# Design review: a nanobody against a PABS domain-containing protein

Target sequence, from a Candidatus Pelagibacteraceae PABS domain-containing protein (possibly a single domain): MQCIWGDAFESIKSANEDTYDQIFIDLNDDQFCIDLAAKNMDSLVRILKPKGVITAQVGSQDKKPQQVENWLNVFNHYFGNTNLSRVYIPSFDCSWNFSSSINH

Starting nanobody (VHH) sequence: QVQLAESGGGLVQPGGSLRLSCSASGGDFRNFPLGWYRQAPGKQRELVASIRKGSSGKTNYADSVKGRFTISRDNVEKRVYLEMNNLKPEDTAVYYCNALEGYRGYWGQGTQVTVSS

The two are predicted to dock like this:
């Protein structure tokens, strides 16, 4: 999934609160896209149902450990609960990580 | 570029209190989510408390400190505080101030808190 600067996140600002059971963030490594998602986390929290799950593909801890840590910090900050999963991807010969949190 | 500096750490007896302060410079302080983390020797750094951006200031606390610690922010003076009451030996750690600019985390140098008889 590519980041579409501004469009999707303007739509989530207007969406009703407590609407979605799950939110999945799958952005490329573009710093701008990742920053935009993080800066809009207030809106994401608002539209996610209580007990809803938010998950992000956070990249490879082997290749970009700082990026993974940055995402964990964001999820910890907003949710206080974060689960990091790890999946080995043979075609890329590396591990990829997913960060998941449960809304209050 | 955001720069953070912690102060207020020290040695305190169990049951005592401390107030940590963190000053910030650079960036748009009002738009930064802020937090306090701690790291004890041989342990992973853990979130202690966080406070969201803006005037709403919604807070979140680790279970181990709820009811004893209070985070607050002063957007005018560009400071974040951690009021720590009823301190216990397990609160002994280096405490770090954190600010988020997007997903990028900025950290202070840390201030030592030691709770010991």
């Amino acid at each position: 999934m590519q980041c579409i600067w501004g469009d999707a996140f303007e739509s989530i600002k207007s969406a009703n609160e407590d609407t979605y059971d799950q939110i999945f963030i799958d952005l490329n490594d573009d710093q701008f896209c990742i920053d935009l998602a993080a800066k809009n986390m207030d809106s994401l929290v608002r539209i996610l149902k209580p007990k809803g799950v938010i998950t992000a593909q956070v990249g490879s801890q082997d290749k970009k450990p700082q990026q993974v840590e940055n995402w964990l910090n964001v999820f910890n900050h907003y949710f206080g609960n974060t689960n990091l999963s790890r999946v080995y991807i043979p075609s890329f010969d590396c591990s990829w990580n997913f960060s998941s949190s449960i809304n209050h | 570029q955001v720069q953070l500096a912690e102060s207020g750490g020290g040695l305190v007896q169990p049951g005592g209190s401390l107030r940590l302060s963190c000053s910030a410079s650079g960036g748009d302080f009002r738009n930064f989510p802020l937090g306090w983390y701690r790291q004890a020797p041989g342990k992973q750094r853990e979130l202690v408390a966080s406070i969201r951006k803006g005037s709403s200031g919604k807070t979140n606390y680790a279970d181990s400190v709820k009811g004893r610690f209070t985070i607050s922010r002063d957007n005018v003076e560009k400071r974040v505080y951690l009021e720590m009451n009823n301190l216990k030996p397990e609160d002994t750690a280096v405490y770090y101030c954190n600010a988020l600019e997007g997903y990028r985390g900025y950290w202070g140098q840390g201030t030592q808190v030691t709770v010991s008889s």

The site was mostly helical, spanning target Q31 to V45 and Q67 to G80. Numbering runs sequentially along each chain and follows no antibody scheme. All structures and binding effects here were computed, not measured, and may be mistaken.

At the start, binder P33 and L34 in CDR1 and S50 and I51 in CDR2 surrounded target H77, while binder R52 formed a salt bridge with target D42. In CDR3, binder L100 lay against target V74 and H77, and binder Y103 reached the surface around target I34. Each variant added binder mutations to the working design, meaning the best design up to that point.

## The H77 contact and CDR3

The first variant was S50E+R104K. Binder S50 had rested against target H77 and hydrogen-bonded to its backbone, while binder R104 grazed target N70. With this pair, the binder ended up with worse predicted binding. No reliable placement on the target emerged. Glutamate may have been too long for the serine's place, though neither mutation was tested alone.

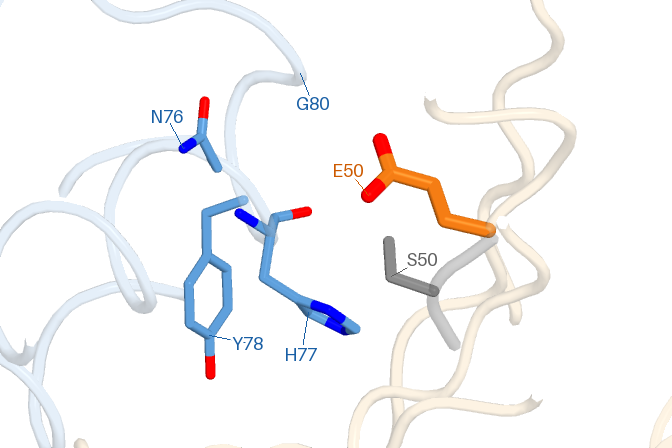
S50E near target N76, H77, Y78 and G80, with the old side chain in gray, the new one in orange and target residues in blue. Here and below, any dashes link polar atoms that lie close in one sampled model; the text counts only contacts that most of the models share.

Y103F removed the hydroxyl from a tyrosine that had hydrogen-bonded to target Q31 and contacted target I34, D35 and N70. The binder's predicted hold tightened, and this became the working design. The phenylalanine lost target Q31 but kept the other contacts, including a backbone hydrogen bond to target D35, and added target A38, Q67, W71 and V74. Without a hydroxyl to satisfy, the ring probably settled further into the partly hydrophobic groove between the helices.

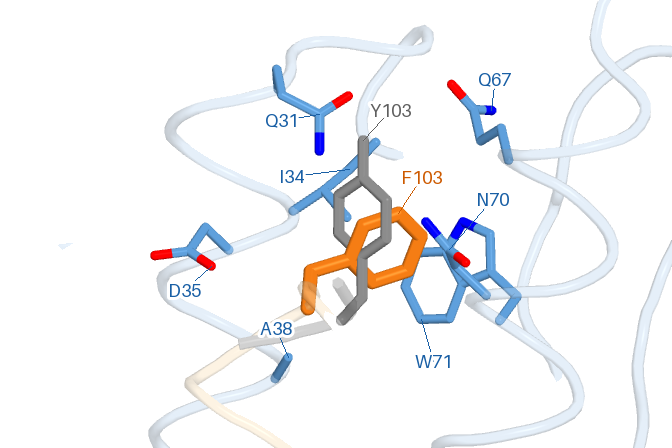
Y103F among target Q31, I34, D35, A38, Q67, N70 and W71.

F103T replaced that ring, which had reached from target I34 to V74, with a small polar side chain. The complex was predicted to be looser than with the working design. Its geometry was uncertain, but threonine was probably too short to fill the groove.

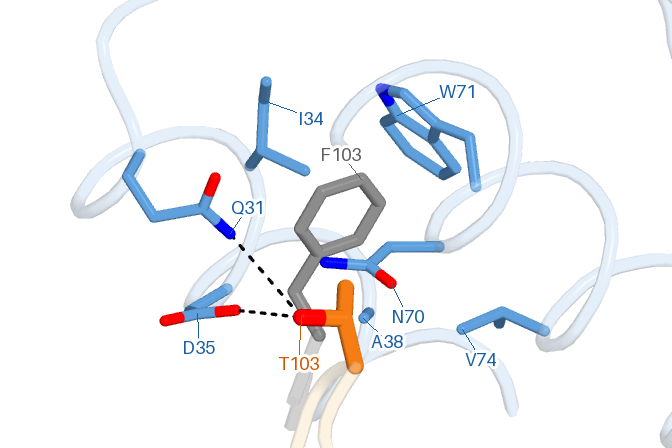
F103T with target Q31, I34, D35, A38, N70, W71 and V74.

K53I+G102L changed two lightly engaged residues: binder K53 had brushed target K39 and D42, and binder G102 had skimmed target D35, A38, K39 and V74. The computed outcome was a strongly destabilized complex, with no dependable binding mode. The glycine may have marked a spot where the loop passed too close to the helix to fit a side chain.

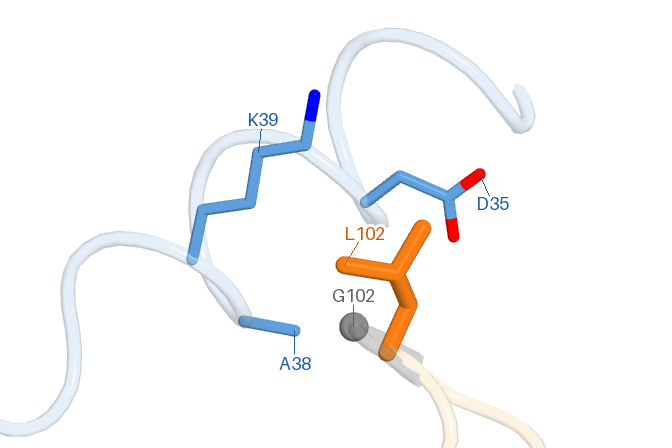
G102L beside target D35, A38 and K39.

G102S changed only that glycine, adding a small side chain near the same target residues. Here the binder ended up with far worse predicted binding and could not be placed with confidence. This isolated position 102, suggesting either very little room or a backbone shape that glycine adopts most easily.

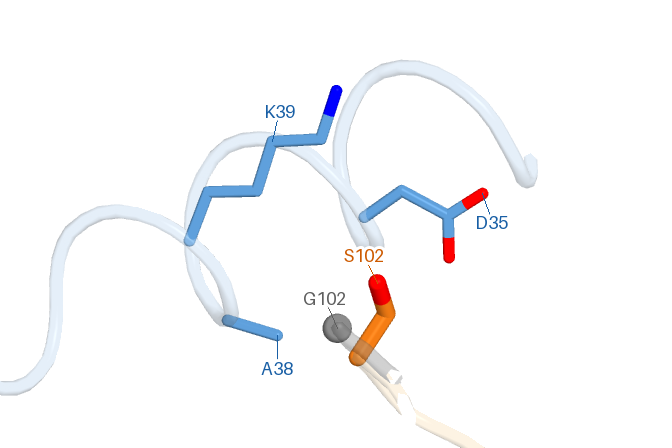
G102S beside target D35, A38 and K39.

## The loops around V74, H77 and Y78

P33E+I51L altered a proline that had lain against target H77 and Y78 and an isoleucine in marginal contact with target H77. The modelled hold on the target loosened. Binder E33 kept both contacts and hydrogen-bonded to target Y78, binder L51 stayed marginal, and binder Y37 and L100 picked up target N73. However, binder R52 lost target V45, and binder F103 lost its backbone bond to target D35. The new contacts may have come at the cost of shifting the binder.

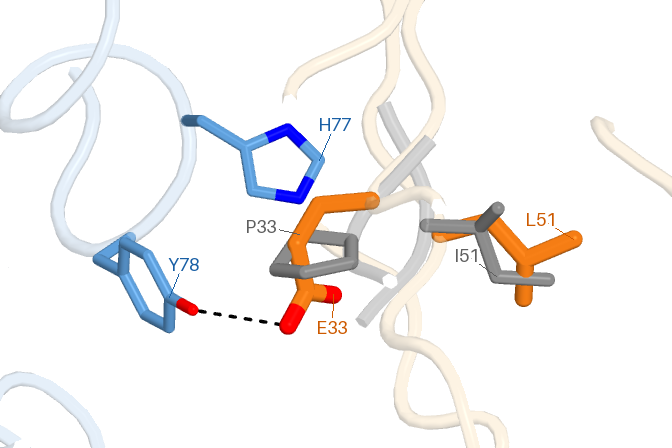
P33E+I51L next to target H77 and Y78.

R52L+K53Y removed two positive charges from CDR2. In the working design, binder R52 had leaned on target V45 and Y78 and bonded to the latter's backbone, while binder K53 brushed target K39 and D42. The resulting complex was expected to be looser. Binder L52 kept only its packing against target Y78, and binder Y53 grazed target D42. Hydrogen bonds appeared from binder Y37 and N98 to target H77 and from binder K58 to target N103, but binder P33 lost target H77 and binder F103 lost its backbone bond. Again, added hydrogen bonds apparently failed to offset a rearranged interface.

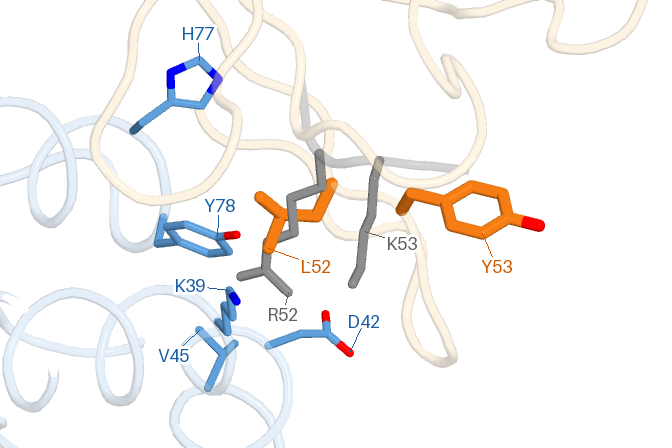
R52L+K53Y with target K39, D42, V45, H77 and Y78.

L100E+G102F replaced the leucine lying on target V74 and H77 and the glycine beside target A38. The predicted outcome was a large destabilization, and no credible arrangement was found. Losing the glycine could explain this alone, although a charge against target V74 may have added to the cost.

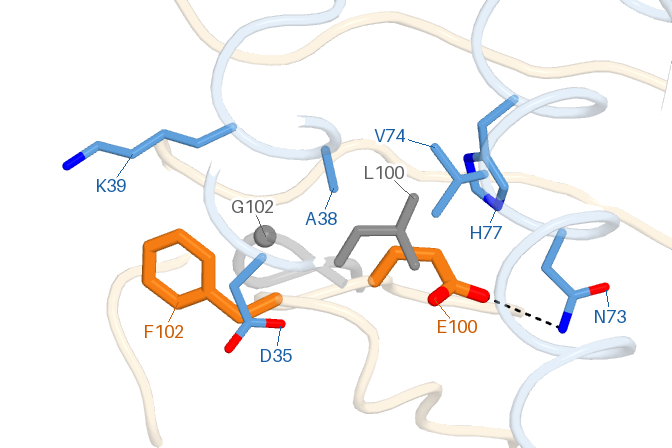
L100E+G102F with target D35, A38, K39, N73, V74 and H77.

R52N changed only the arginine that had contacted target V45 and Y78. With asparagine there, the binder was predicted to bind worse, and its position was unresolved. Arginine's reach, and perhaps its charge near target D42, seemed useful; neither asparagine nor leucine supplies them.

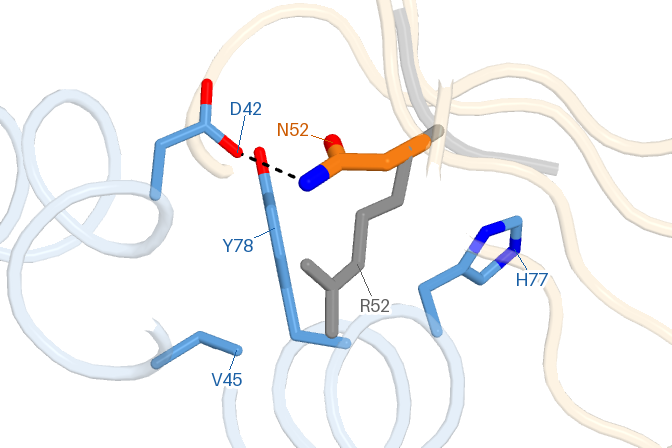
R52N near target D42, V45, H77 and Y78.

## The Q31 edge and the H77 patch

E101D+R104Y changed two CDR3 residues: binder E101 had only brushed target D35, and binder R104 had no consistent contact. The computed hold tightened, and both mutations joined Y103F in the working design. Binder Y104 hydrogen-bonded to target Q31, while binder D101 lightly touched target D35 and K39. Regaining a bond to target Q31 was a plausible cause, but the two contributions were not separated.

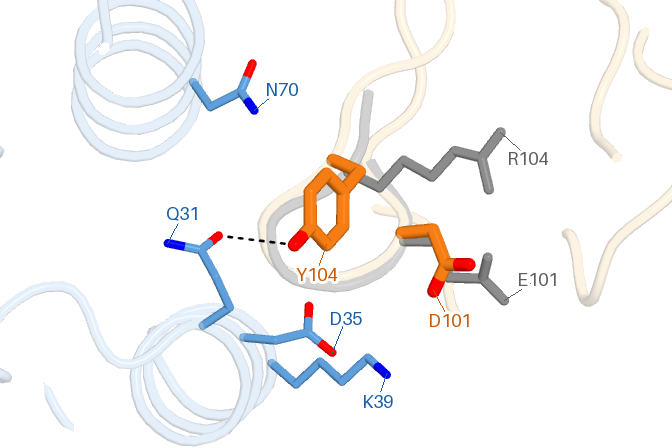
E101D+R104Y with target Q31, D35, K39 and N70.

P33T+G35N changed CDR1, where binder P33 had contacted target H77 and Y78 and binder G35 had just reached target H77. The complex was predicted to be much looser than with the working design. No trustworthy structure resulted. An asparagine at binder position 35 might have crowded the histidine, though the threonine could also have contributed.

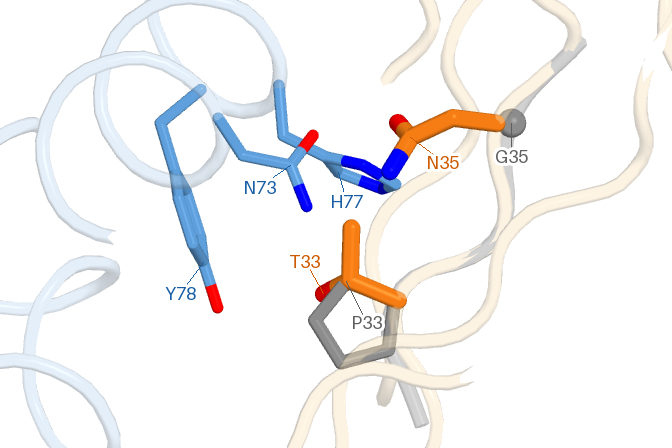
P33T+G35N laid onto the earlier design's bound position, with target N73, H77 and Y78.

P33V+L100A changed the same proline and shortened the leucine that had covered target V74 and H77. The modelled outcome was a less stable complex. Binder V33 kept the proline's contacts, but binder A100 only grazed target H77. Binder R52 and K53 gained bonds to the backbones of target Y78 and K39, respectively. The lost leucine packing was the likeliest cost.

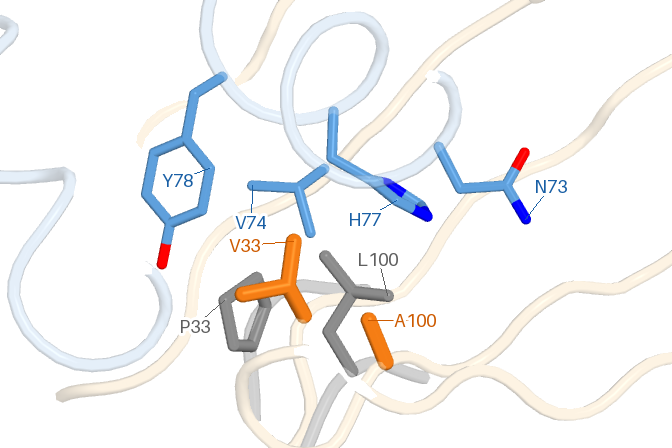
P33V+L100A with target N73, V74, H77 and Y78.

Y104D replaced the tyrosine that had hydrogen-bonded to target Q31. The binder ended up with weaker predicted binding. The aspartate lost that bond and made only glancing contact with target N70. It was probably too short, and its charge may have been unwelcome near target D35.

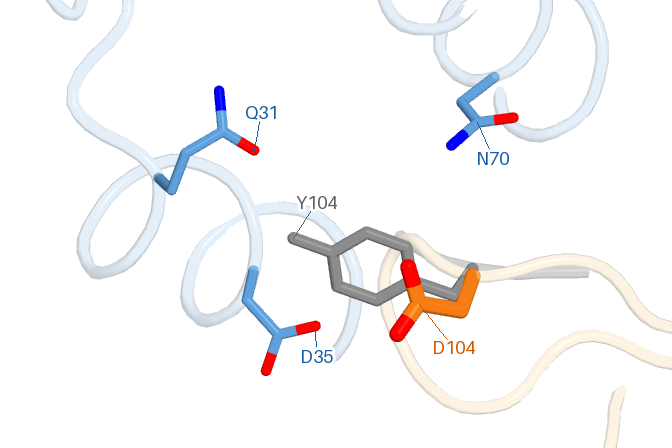
Y104D near target Q31, D35 and N70.

D101S+Y104R removed the aspartate lying near target D35 and K39 and returned the tyrosine bonded to target Q31 to arginine. The predicted hold loosened greatly. Neither new residue kept a consistent target contact. The lost hydrogen bond probably mattered, but the contacts did not explain the size of the drop.

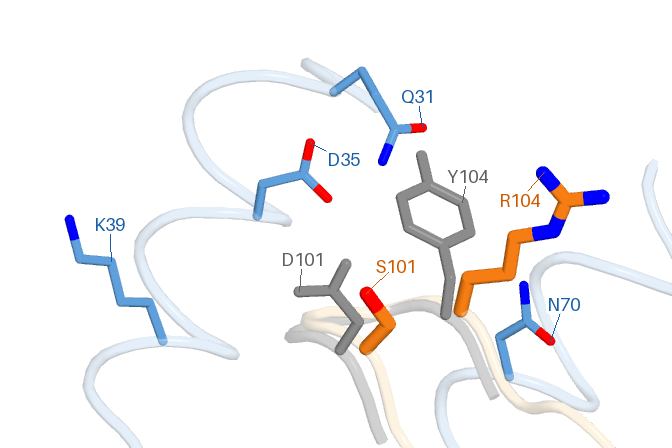
D101S+Y104R with target Q31, D35, K39 and N70.

## CDR1, the periphery and the CDR3 groove

L34V+F103D changed a leucine whose backbone had bonded to target H77 and the ring seated among target I34, A38, W71 and their neighbors. The complex was expected to be far looser, and the binder found no well-defined position. Putting a charge into the groove was probably costly, consistent with the earlier loss when threonine replaced the ring. The valine's share was unknown.

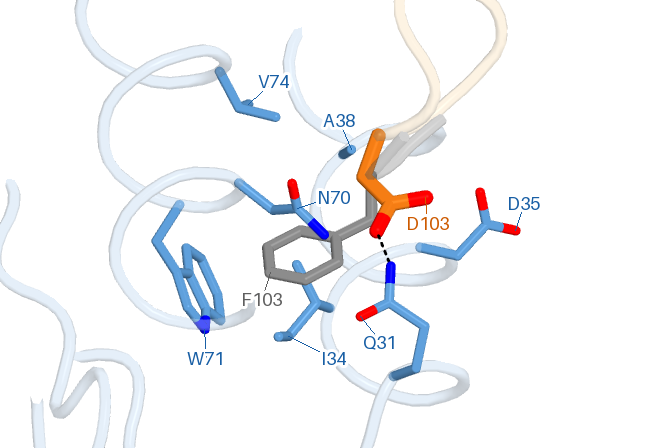
F103D among target Q31, I34, D35, A38, N70, W71 and V74.

N31K+P33G changed an asparagine with no lasting target contact and the proline against target H77 and Y78. The predicted outcome was a more stable complex, and both mutations entered the working design. Binder K31 made no steady contact, and binder G33 only brushed target H77. Elsewhere, binder K53 gained a salt bridge to target D42 and a bond to the backbone of target K39, while binder L100 added target N73. Glycine may have let the neighboring loops settle closer, or lysine may have helped through its charge; neither was tested alone.

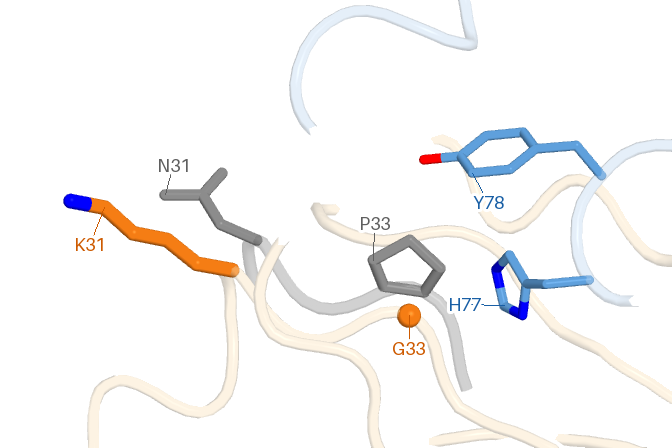
N31K+P33G with target H77 and Y78.

R30Y+G57R changed positions in CDR1 and CDR2 that had made no persistent target contact. The binder was predicted to bind about as well as before, so the working design stayed as it was. Neither new side chain engaged the target, which likely explained the indifference.

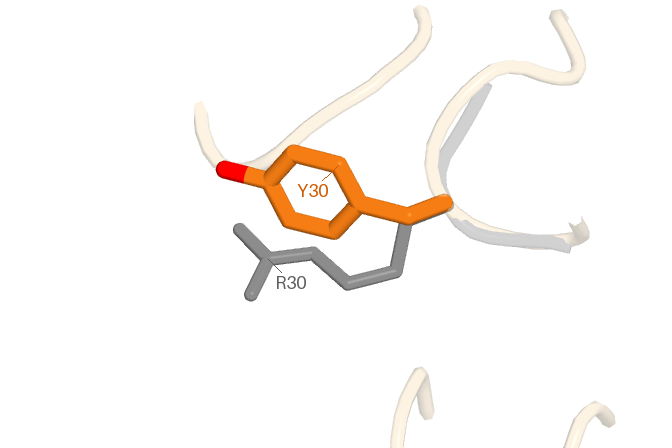
R30Y, with no target residue close enough to be drawn.

L34P+G102P put prolines at a leucine that now only grazed target H77 and at the glycine skimming target D35, A38, K39 and V74. The computed hold loosened sharply, with no convincing bound arrangement. Proline restricts the backbone and removes its amide hydrogen, so either mutation could have distorted its loop. The result matched every other replacement of binder G102.

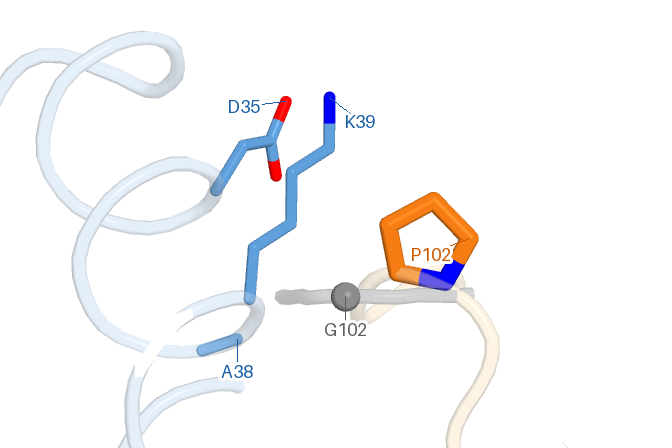
G102P beside target D35, A38 and K39.

## The interface as a whole

The best design carried N31K+P33G+E101D+Y103F+R104Y: QVQLAESGGGLVQPGGSLRLSCSASGGDFRKFGLGWYRQAPGKQRELVASIRKGSSGKTNYADSVKGRFTISRDNVEKRVYLEMNNLKPEDTAVYYCNALDGFYGYWGQGTQVTVSS

It was predicted to bind far better than the starting nanobody, although confidence in its modelled interface was only moderate. The framework also took part, with binder L47 against target N76 and binder N60 bonded to the backbone of target Y78.

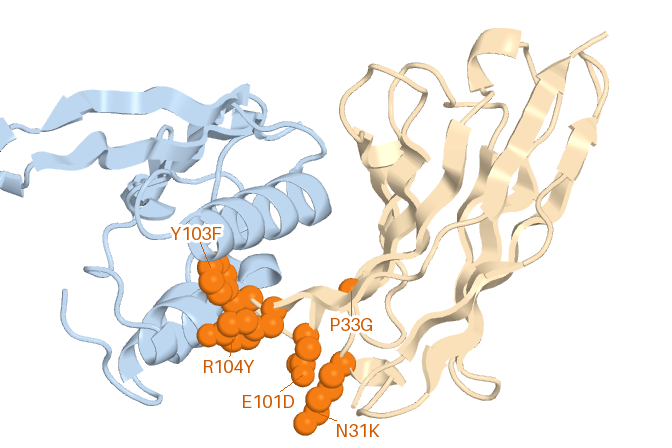
The final complex, with the target in pale blue, the binder in pale orange and side chains that differ from the start as orange spheres.

In the binder's CDR3, the predictions favored phenylalanine at 103 for the groove lined by target I34, A38 and W71, with glycine beside it at 102. They also favored tyrosine at 104 to reach target Q31 and, on evidence from paired mutations only, leucine at 100 over target V74 and H77. In CDR2, the preferred design kept a small hydrogen-bonding serine at 50 against target H77, and long, positive side chains at 52 and 53 near target D42. Binder K31, G33 and D101 were favored only as members of pairs.

The predictions argued against replacing binder G102, putting small polar or charged residues at 103, or shortening the side chains at 52 and 104. They also disfavored variants that gained hydrogen bonds around target H77 and Y78 while losing the backbone bond between binder F103 and target D35.